Reshaping a nanobody against a KTSC domain protein

The target is a KTSC domain-containing protein from Paraburkholderia, and the sequence used here may be just one domain of it.

Target sequence: METNHITLDSVESSQIGAIGHDPLTNTLAMQFKAKKDAPVYHYANVDAAMFEALKTAESVGKHFATHIKAFPQKYPCTRIPAPEVEV

Starting nanobody (VHH): QVQLQESGGGSVQAGGSLKLSCAASGRIYSLDSIGWFRQAPGQDREFVATIMPFDFAVYADSVKGRFTISRDNAKNTGYLQMNSLKPEDTAVYYCAADIEEPSRPGVLTWYWGQGTQVTVSS

The two are predicted to dock like this:
Amino acid sequence: METNHITLDSVESSQIGAIGHDPLTNTLAMQFKAKKDAPVYHYANVDAAMFEALKTAESVGKHFATHIKAFPQKYPCTRIPAPEVEV
Amino acid sequence: QVQLQESGGGSVQAGGSLKLSCAASGRIYSLDSIGWFRQAPGQDREFVATIMPFDFAVYADSVKGRFTISRDNAKNTGYLQMNSLKPEDTAVYYCAADIEEPSRPGVLTWYWGQGTQVTVSS
Repeated sequence: METNHITLDSVESSQIGAIGHDPLTNTLAMQFKAKKDAPVYHYANVDAAMFEALKTAESVGKHFATHIKAFPQKYPCTRIPAPEVEV
Repeated sequence: QVQLQESGGGSVQAGGSLKLSCAASGRIYSLDSIGWFRQAPGQDREFVATIMPFDFAVYADSVKGRFTISRDNAKNTGYLQMNSLKPEDTAVYYCAADIEEPSRPGVLTWYWGQGTQVTVSS
């Protein structure tokens, strides 16, 4: 069910292409940097303070991995299906 | 059903090496990311390493330089090479993975393995 479209903004990172946040659901949206149509990942329980820390981190990729990905019970992940597979 | 199976645990002396494997079995369309976590008695489960899409690997500071995470996508298997082991590395090591199943394309489900004991004696 694709009920939450979260606006993604590009970031300067060698590993992450874009991030976004829905403060109503405390959902982080993240897209890896890829050559083509990377999927979007949603991480739950990411409040606004955590999102701001990620957005302003020296390395967005390292911060994400060590503060969010490292705690999957606290920040469970889902991958959002690509819109209309193969445009 | 999808299952994660760890192997390669055991006992070694300090300074030794072990290589853990985490094999995903069942109906799997893709294995998106693999993580390794560990839990010592009386402590919370802690992050060890993860390898994410596009060769994006990250390590906990306590293991960086000693442990190497890798994966073989053709085999749906992740690995953790553990070198220069210390007694404080003693723990149950768990693998975990985000897995896409063929019955639900585009949907990703988080799975945990059952854990494998690593004991490092001084």

The site on the target combines helical residues between G61 and A70, strand residues including F32, Y41, C77 and R79, and loop residues such as Q15, I16, A34 and P72. It mixes aromatic and aliphatic surface with the positive charges of K62, K69 and R79. Numbering runs sequentially along each chain and follows no antibody scheme.

Every structure and binding verdict here comes from computation, not experiment. A script picks the substitutions, and each candidate is built from the running best and compared with it.

What happens with F54I in CDR2 and L108F in CDR3? Prediction: the candidate is about level with the starting design by the score, and is set aside. I54 still rests against target F32 but trades A34 for Q15. F108 keeps target R79, leaves Y41, and gains packing and a backbone hydrogen bond with C77. Binder D32 also stops packing against Y41 and moves its salt bridge from R79 to K69. The gains and losses may simply cancel.

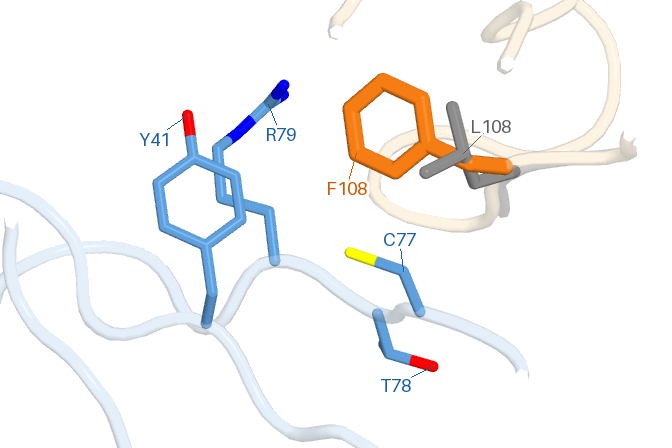
L108F near target Y41, C77 and R79, with the old binder laid onto the new pose; the old side chain is gray, the new one orange and the target's residues blue. Here and below, any dashes link polar atoms that lie close in one sampled model; the discussion ignores those that don't recur across predictions.

What does T50D in CDR2 do? Prediction: binding is essentially unchanged, so the starting design stays. The threonine only grazes target K69, whereas the aspartate lies against it and forms a salt bridge. Framework F47 loses its contact with target A70, which may offset the new charge pair.

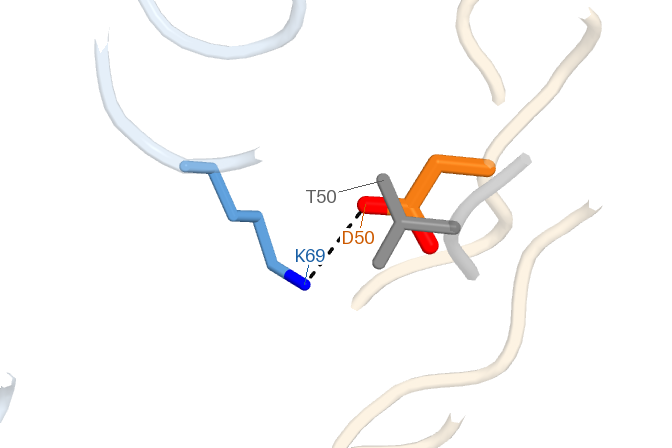
T50D beside target K69.

How does W110P in CDR3 fare? Prediction: it is superior by the score and becomes the running best. Proline sits against target P72, as tryptophan does. Nearby, binder L108 gains a backbone hydrogen bond with target C77, while framework F47 leaves target A70. Proline restricts the backbone, so it may hold CDR3 in a shape that suits the target's strand.

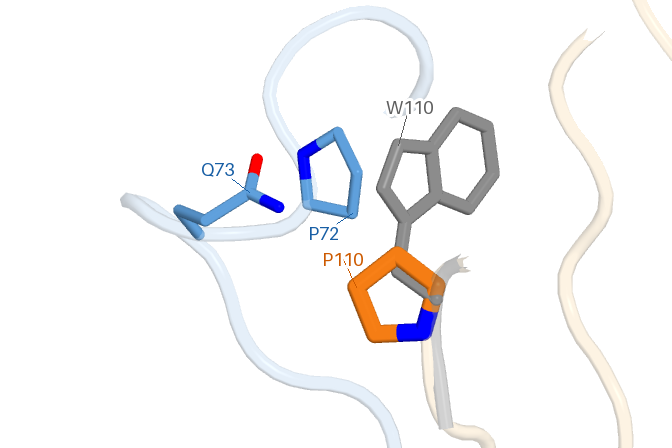
W110P near target P72 and Q73, with the old binder laid onto the new pose.

What about S33N in CDR1 together with D98S in CDR3? Prediction: this candidate is far less likely to bind, by the model. In the running best, S33 hydrogen-bonds to target K69 and D98 forms a salt bridge with the same lysine. With both replaced, the nanobody cannot be placed reliably. Disturbing the lysine's polar partners is a plausible cause, though the substitutions cannot be judged separately here.

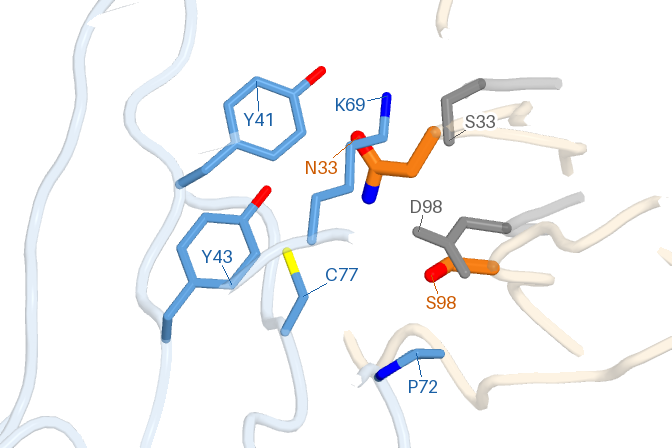
S33N and D98S among target Y41, Y43, K69, P72 and C77.

What comes of D32F in CDR1? Prediction: the substitution is expected to boost binding, and it joins P110 in the running best. The aspartate lies against target Y41, hydrogen-bonds to it and pairs with R79. Phenylalanine gives up those polar links and nestles against the target's own F32 and Y41, while binder T50 settles against target K69. This aromatic patch seems to suit a nonpolar ring better than a charge.

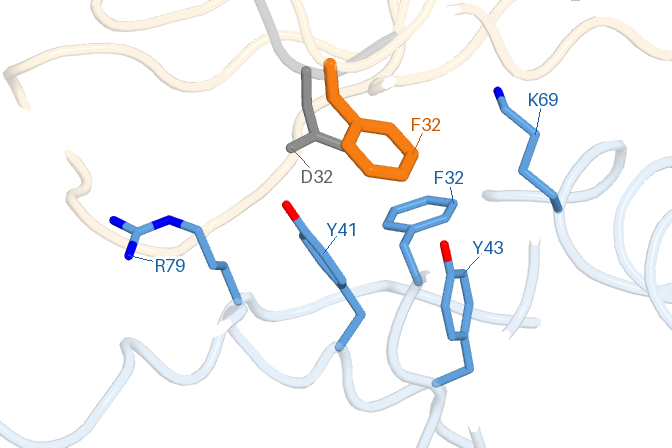
D32F with target F32, Y41, Y43, K69 and R79.

How do F56Y in CDR2 and D98S in CDR3 fare together? Prediction: the pair is far inferior by the score. Beforehand, F56 fits against target Q15, I16, F32 and G61, and D98 pairs with target K69. Afterwards there is no trustworthy bound arrangement to inspect. The lost charge, the added hydroxyl or both could be responsible.

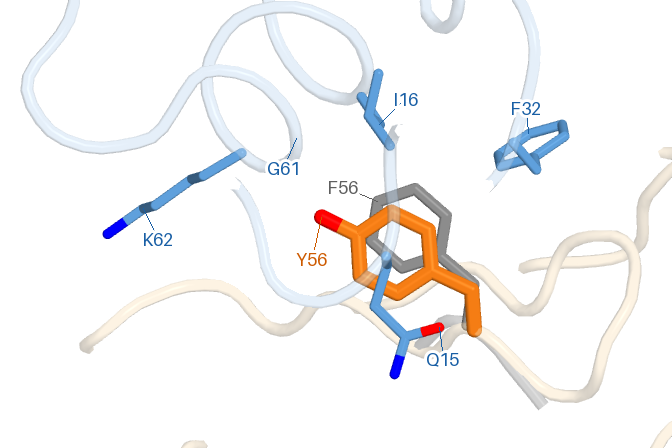
F56Y with target Q15, I16, F32, G61 and K62.

What follows from P53T in CDR2 with G106D in CDR3? Prediction: these substitutions are expected to diminish binding sharply. T53 keeps the proline's contact with target F32. D106 keeps the glycine's backbone hydrogen bond to target R79 and adds a salt bridge to it, while binder T50 slips off target K69. The contacts do not explain so large a drop. Proline and glycine both have unusual backbone preferences, so loop shape may be involved.

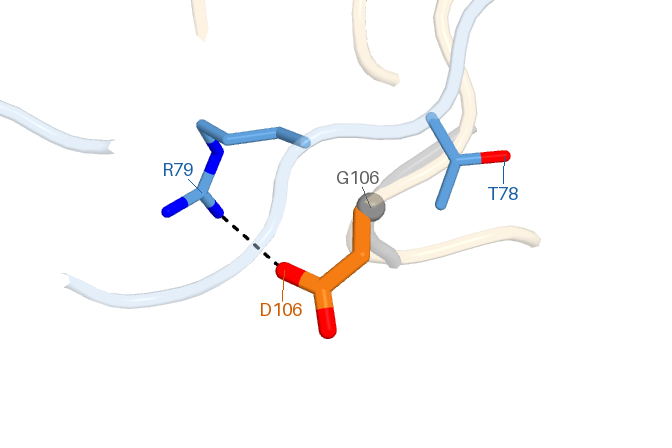
G106D beside target T78 and R79.

Where do T50Y in CDR2 and G106L in CDR3 leave the design? Prediction: it is less likely to bind, by the model. Y50 keeps target K69 and reaches A70. L106 retains the backbone bond to target R79 and leans on R79 and P81, and binder F32 picks up target K69. The extra contact brings no benefit, and nothing in it shows which substitution is costly.

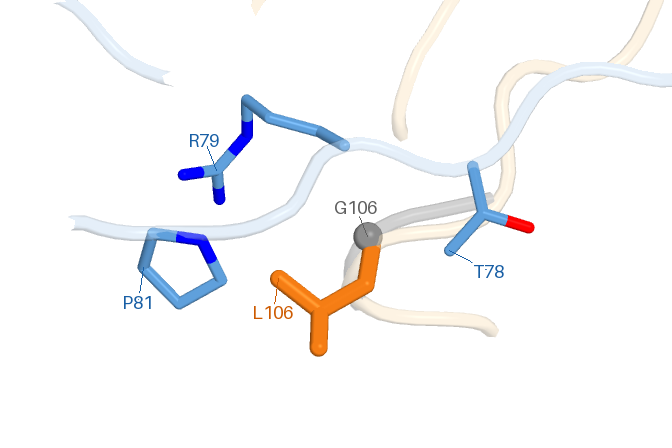
G106L near target T78, R79 and P81.

What is the effect of D98E and G106Y, both in CDR3? Prediction: the candidate roughly ties by the score and is not kept. Glutamate preserves the salt bridge to target K69, suggesting that a longer acid can serve here. Y106 keeps the backbone bond to target R79 and lays its ring against R79 and P81. Glycine is evidently not essential at 106, at least in this pairing.

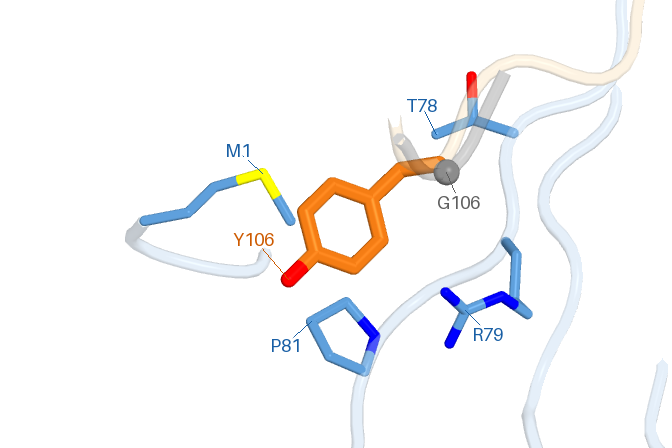
G106Y with target M1, T78, R79 and P81.

What happens with F56D in CDR2 and L108P in CDR3? Prediction: the model makes this candidate far less likely to bind, and finds no dependable way to seat it. F56D puts a charge where a ring covers target Q15, I16, F32 and G61. L108P replaces a leucine that touches target Y41 and C77 and shares a backbone hydrogen bond with C77, and proline has no amide hydrogen to donate. Either change could be damaging.

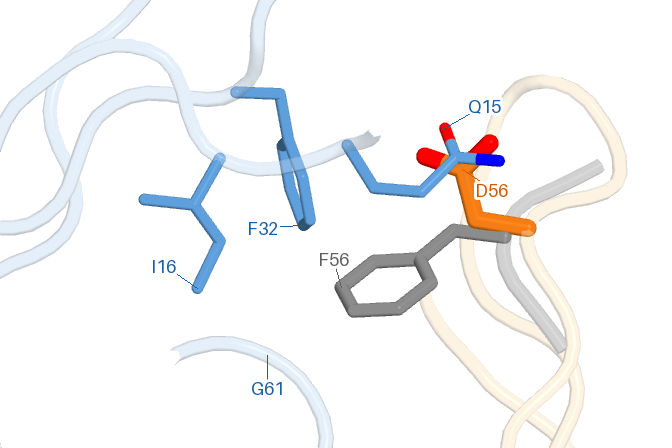
F56D near target Q15, I16, F32 and G61, with the variant laid onto the earlier design's pose.

What does F56L in CDR2 do alone? Prediction: it is expected to diminish binding greatly. Leucine holds on to target Q15 and F32 but no longer reaches I16 or G61, and a new hydrogen bond from binder T50 to target K69 does not compensate. Being hydrophobic appears insufficient at 56, where the breadth of the flat ring probably matters.

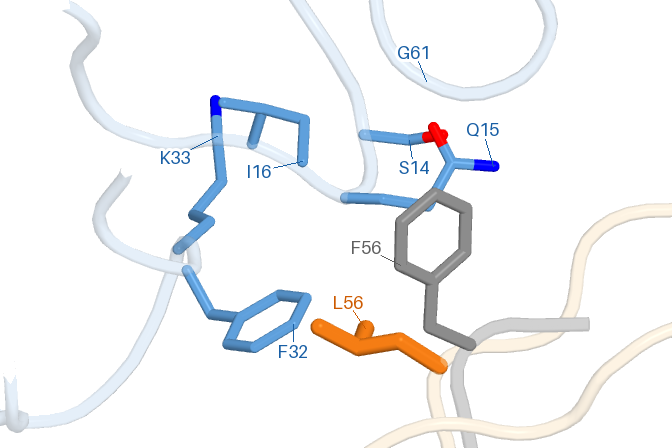
F56L with target Q15, I16, F32, G61 and their neighbours.

How about S30F in CDR1 with F54Y in CDR2? Prediction: the candidate is more likely to bind, by the model, and both substitutions enter the running best. S30 has no lasting partner, whereas F30 lies against target R79, and aromatic rings often pair well with arginine. Y54 touches target F32 and A34, as the phenylalanine does. Target K69 gains packing from binder F32 and loses it from T50. The credit belongs to the pair, since neither is tested alone.

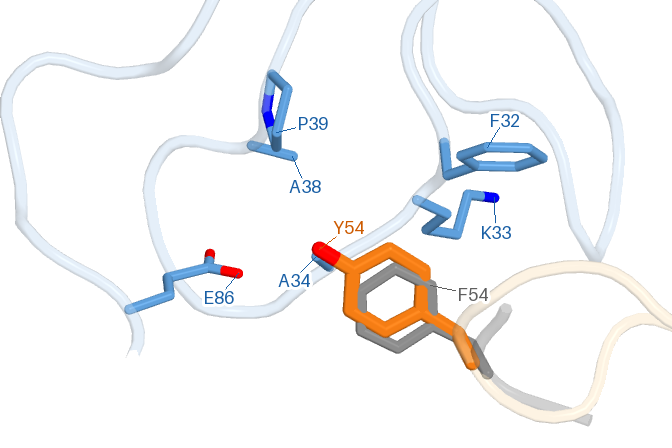
F54Y with target F32, K33, A34, A38, P39 and E86.

What comes of V107I in CDR3? Prediction: the score hardly moves, and valine stays. Either side chain only brushes target C77, so the extra carbon probably has little to engage.

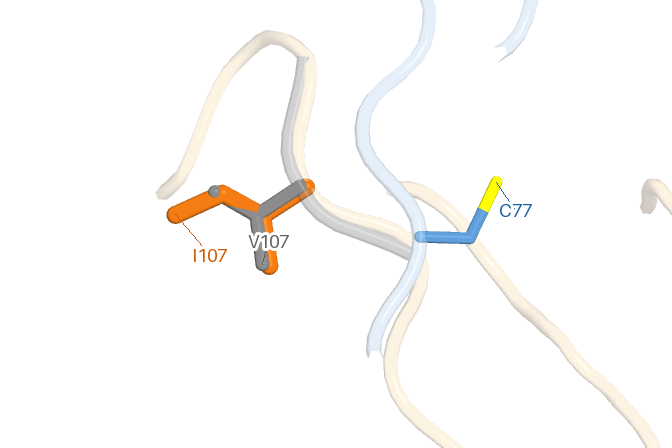
V107I beside target C77.

How does F32L in the binder's CDR1 fare? Prediction: it is inferior by the score. Leucine still meets target F32 and Y41 but loses K69. Binder F30 also comes away from target R79, although L108 gains target T78. Phenylalanine now outranks both aspartate and leucine here, which suggests that the patch favors a large ring able to reach the lysine as well as the aromatics.

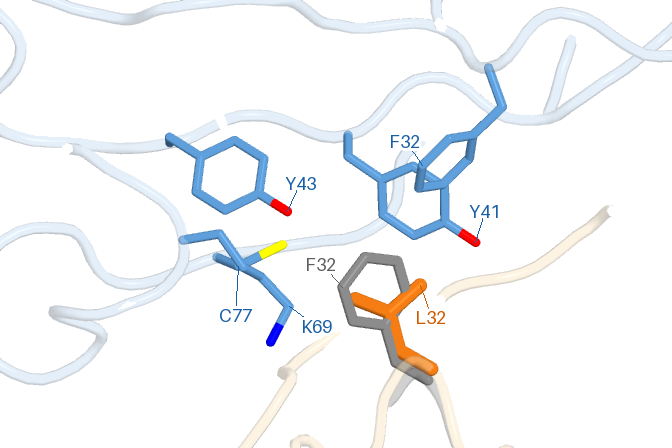
Binder F32L among target F32, Y41, Y43, K69 and C77.

What do A57I in CDR2 and V107I in CDR3 do together? Prediction: the candidate is about as likely to bind, by the model, and neither is kept. Position 57 makes no consistent target contact with either side chain, and I107 merely skims target C77 and now T78. Binder F30 loses target R79 at little apparent cost, a caution against giving that contact too much weight.

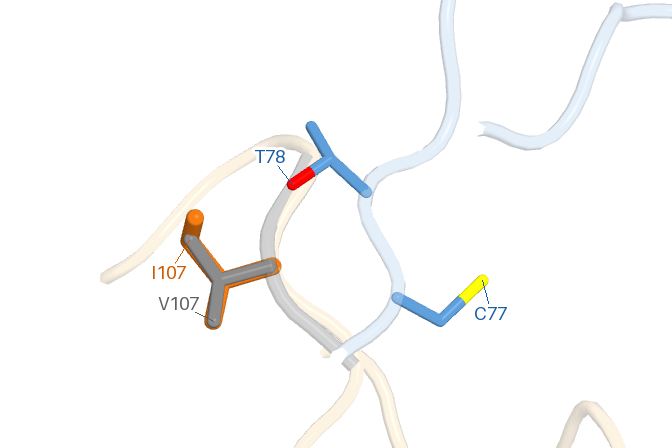
V107I near target C77 and T78.

What follows from Y29F in CDR1 with T50D in CDR2? Prediction: the result is on a par with the running best, which stands. Y29 has only a glancing contact with target R79, and F29 has no regular partner. Position 50 goes from brushing target A65 and K69 to packing and pairing charges with K69, without a net gain for the candidate.

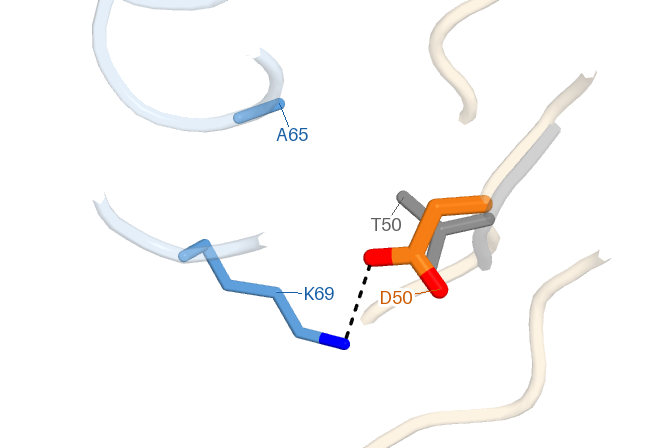
T50D near target A65 and K69.

What does P110W, restoring the original CDR3 residue, do? Prediction: it is expected to diminish binding, so proline stays. Tryptophan still contacts target P72, but binder D98 loses its salt bridge to target K69, and F30 leaves target R79. Proline is thus preferred in both backgrounds, perhaps through its influence on the surrounding loop, since either residue can reach P72.

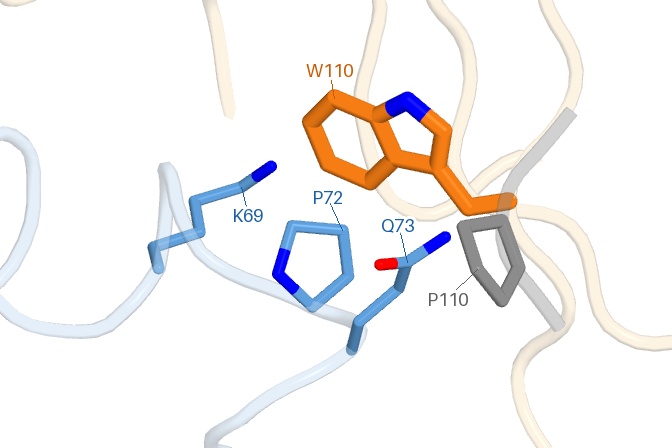
P110W with target K69, P72 and Q73.

How does T50D in CDR2 fare alone on this running best? Prediction: it is about even by the score, and threonine stays. A light touch on target A65 and K69 again becomes closer packing and a salt bridge with K69. That lysine already has binder S33 and D98 as partners, so another acid may only just repay the cost of shedding its water.

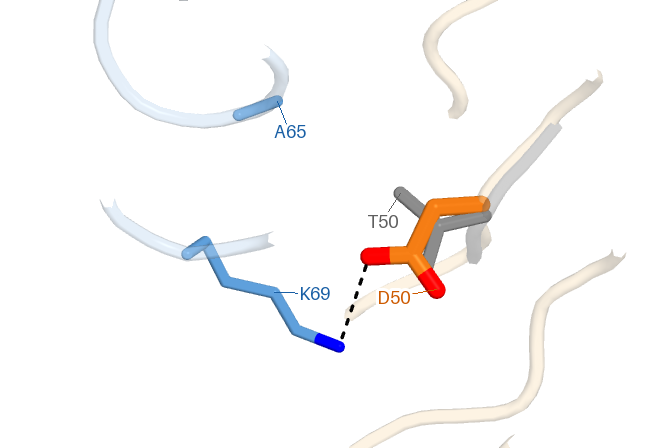
T50D alongside target A65 and K69.

What is the effect of D98G in CDR3? Prediction: the candidate is far inferior by the score. The salt bridge to target K69 disappears, and glycine makes no stable contact in its place. This isolates position 98. Added flexibility may contribute, but a need for negative charge would also fit the steep losses in both D98S candidates and the tolerance of the one carrying D98E.

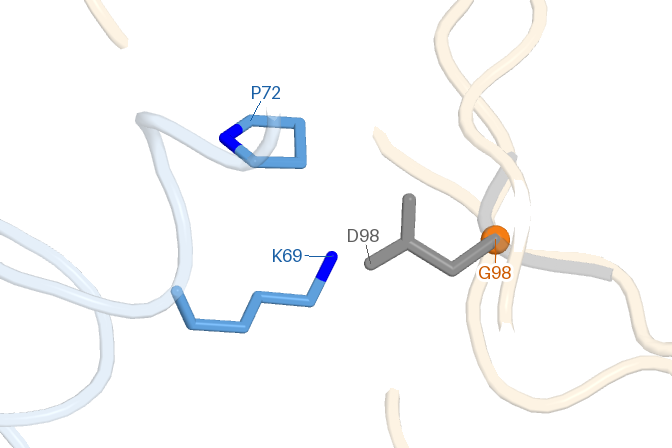
D98G near target K69 and P72.

The overall best design carries S30F, D32F, F54Y and W110P. It is far superior to the starting nanobody by the score, and its interface is predicted with confidence.

Final sequence: QVQLQESGGGSVQAGGSLKLSCAASGRIYFLFSIGWFRQAPGQDREFVATIMPYDFAVYADSVKGRFTISRDNAKNTGYLQMNSLKPEDTAVYYCAADIEEPSRPGVLTPYWGQGTQVTVSS

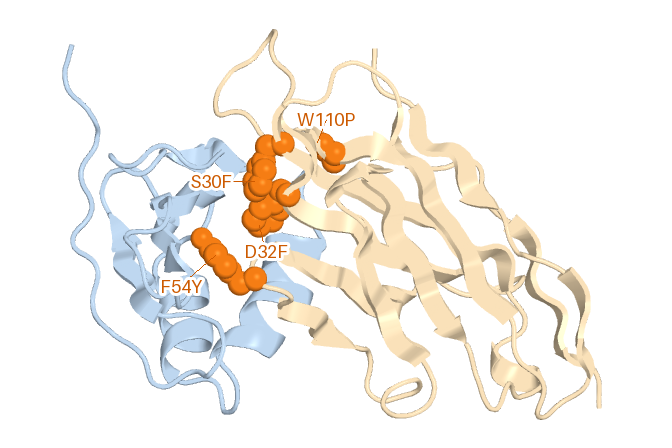
The whole final complex, with the target pale blue, the binder pale orange and the side chains that differ from the start shown as orange spheres.

The predictions favor a binder that gives target K69 an acidic partner and covers the nonpolar surface around it. That means aspartate at binder position 98, or possibly glutamate, with S33 supplying a hydrogen bond alongside. Phenylalanine is preferred at 56, across target Q15, I16, F32 and G61, and at 32, against target F32, Y41 and K69. Binder M52 and P53 add packing around target F32, and F30 and Y54 are favored as a pair. In CDR3, proline is preferred to tryptophan at 110, while G106 and L108 make backbone hydrogen bonds to the target strand at R79 and C77.

The same predictions argue against removing the acid at 98 or trading the ring at 56 or 32 for leucine. P53T with G106D, T50Y with G106L, and F56D with L108P are disfavored as combinations. An extra acid at 50 or more bulk at 57 and 107 offers little, so an added contact or a larger side chain is not in itself a sign of stronger predicted binding.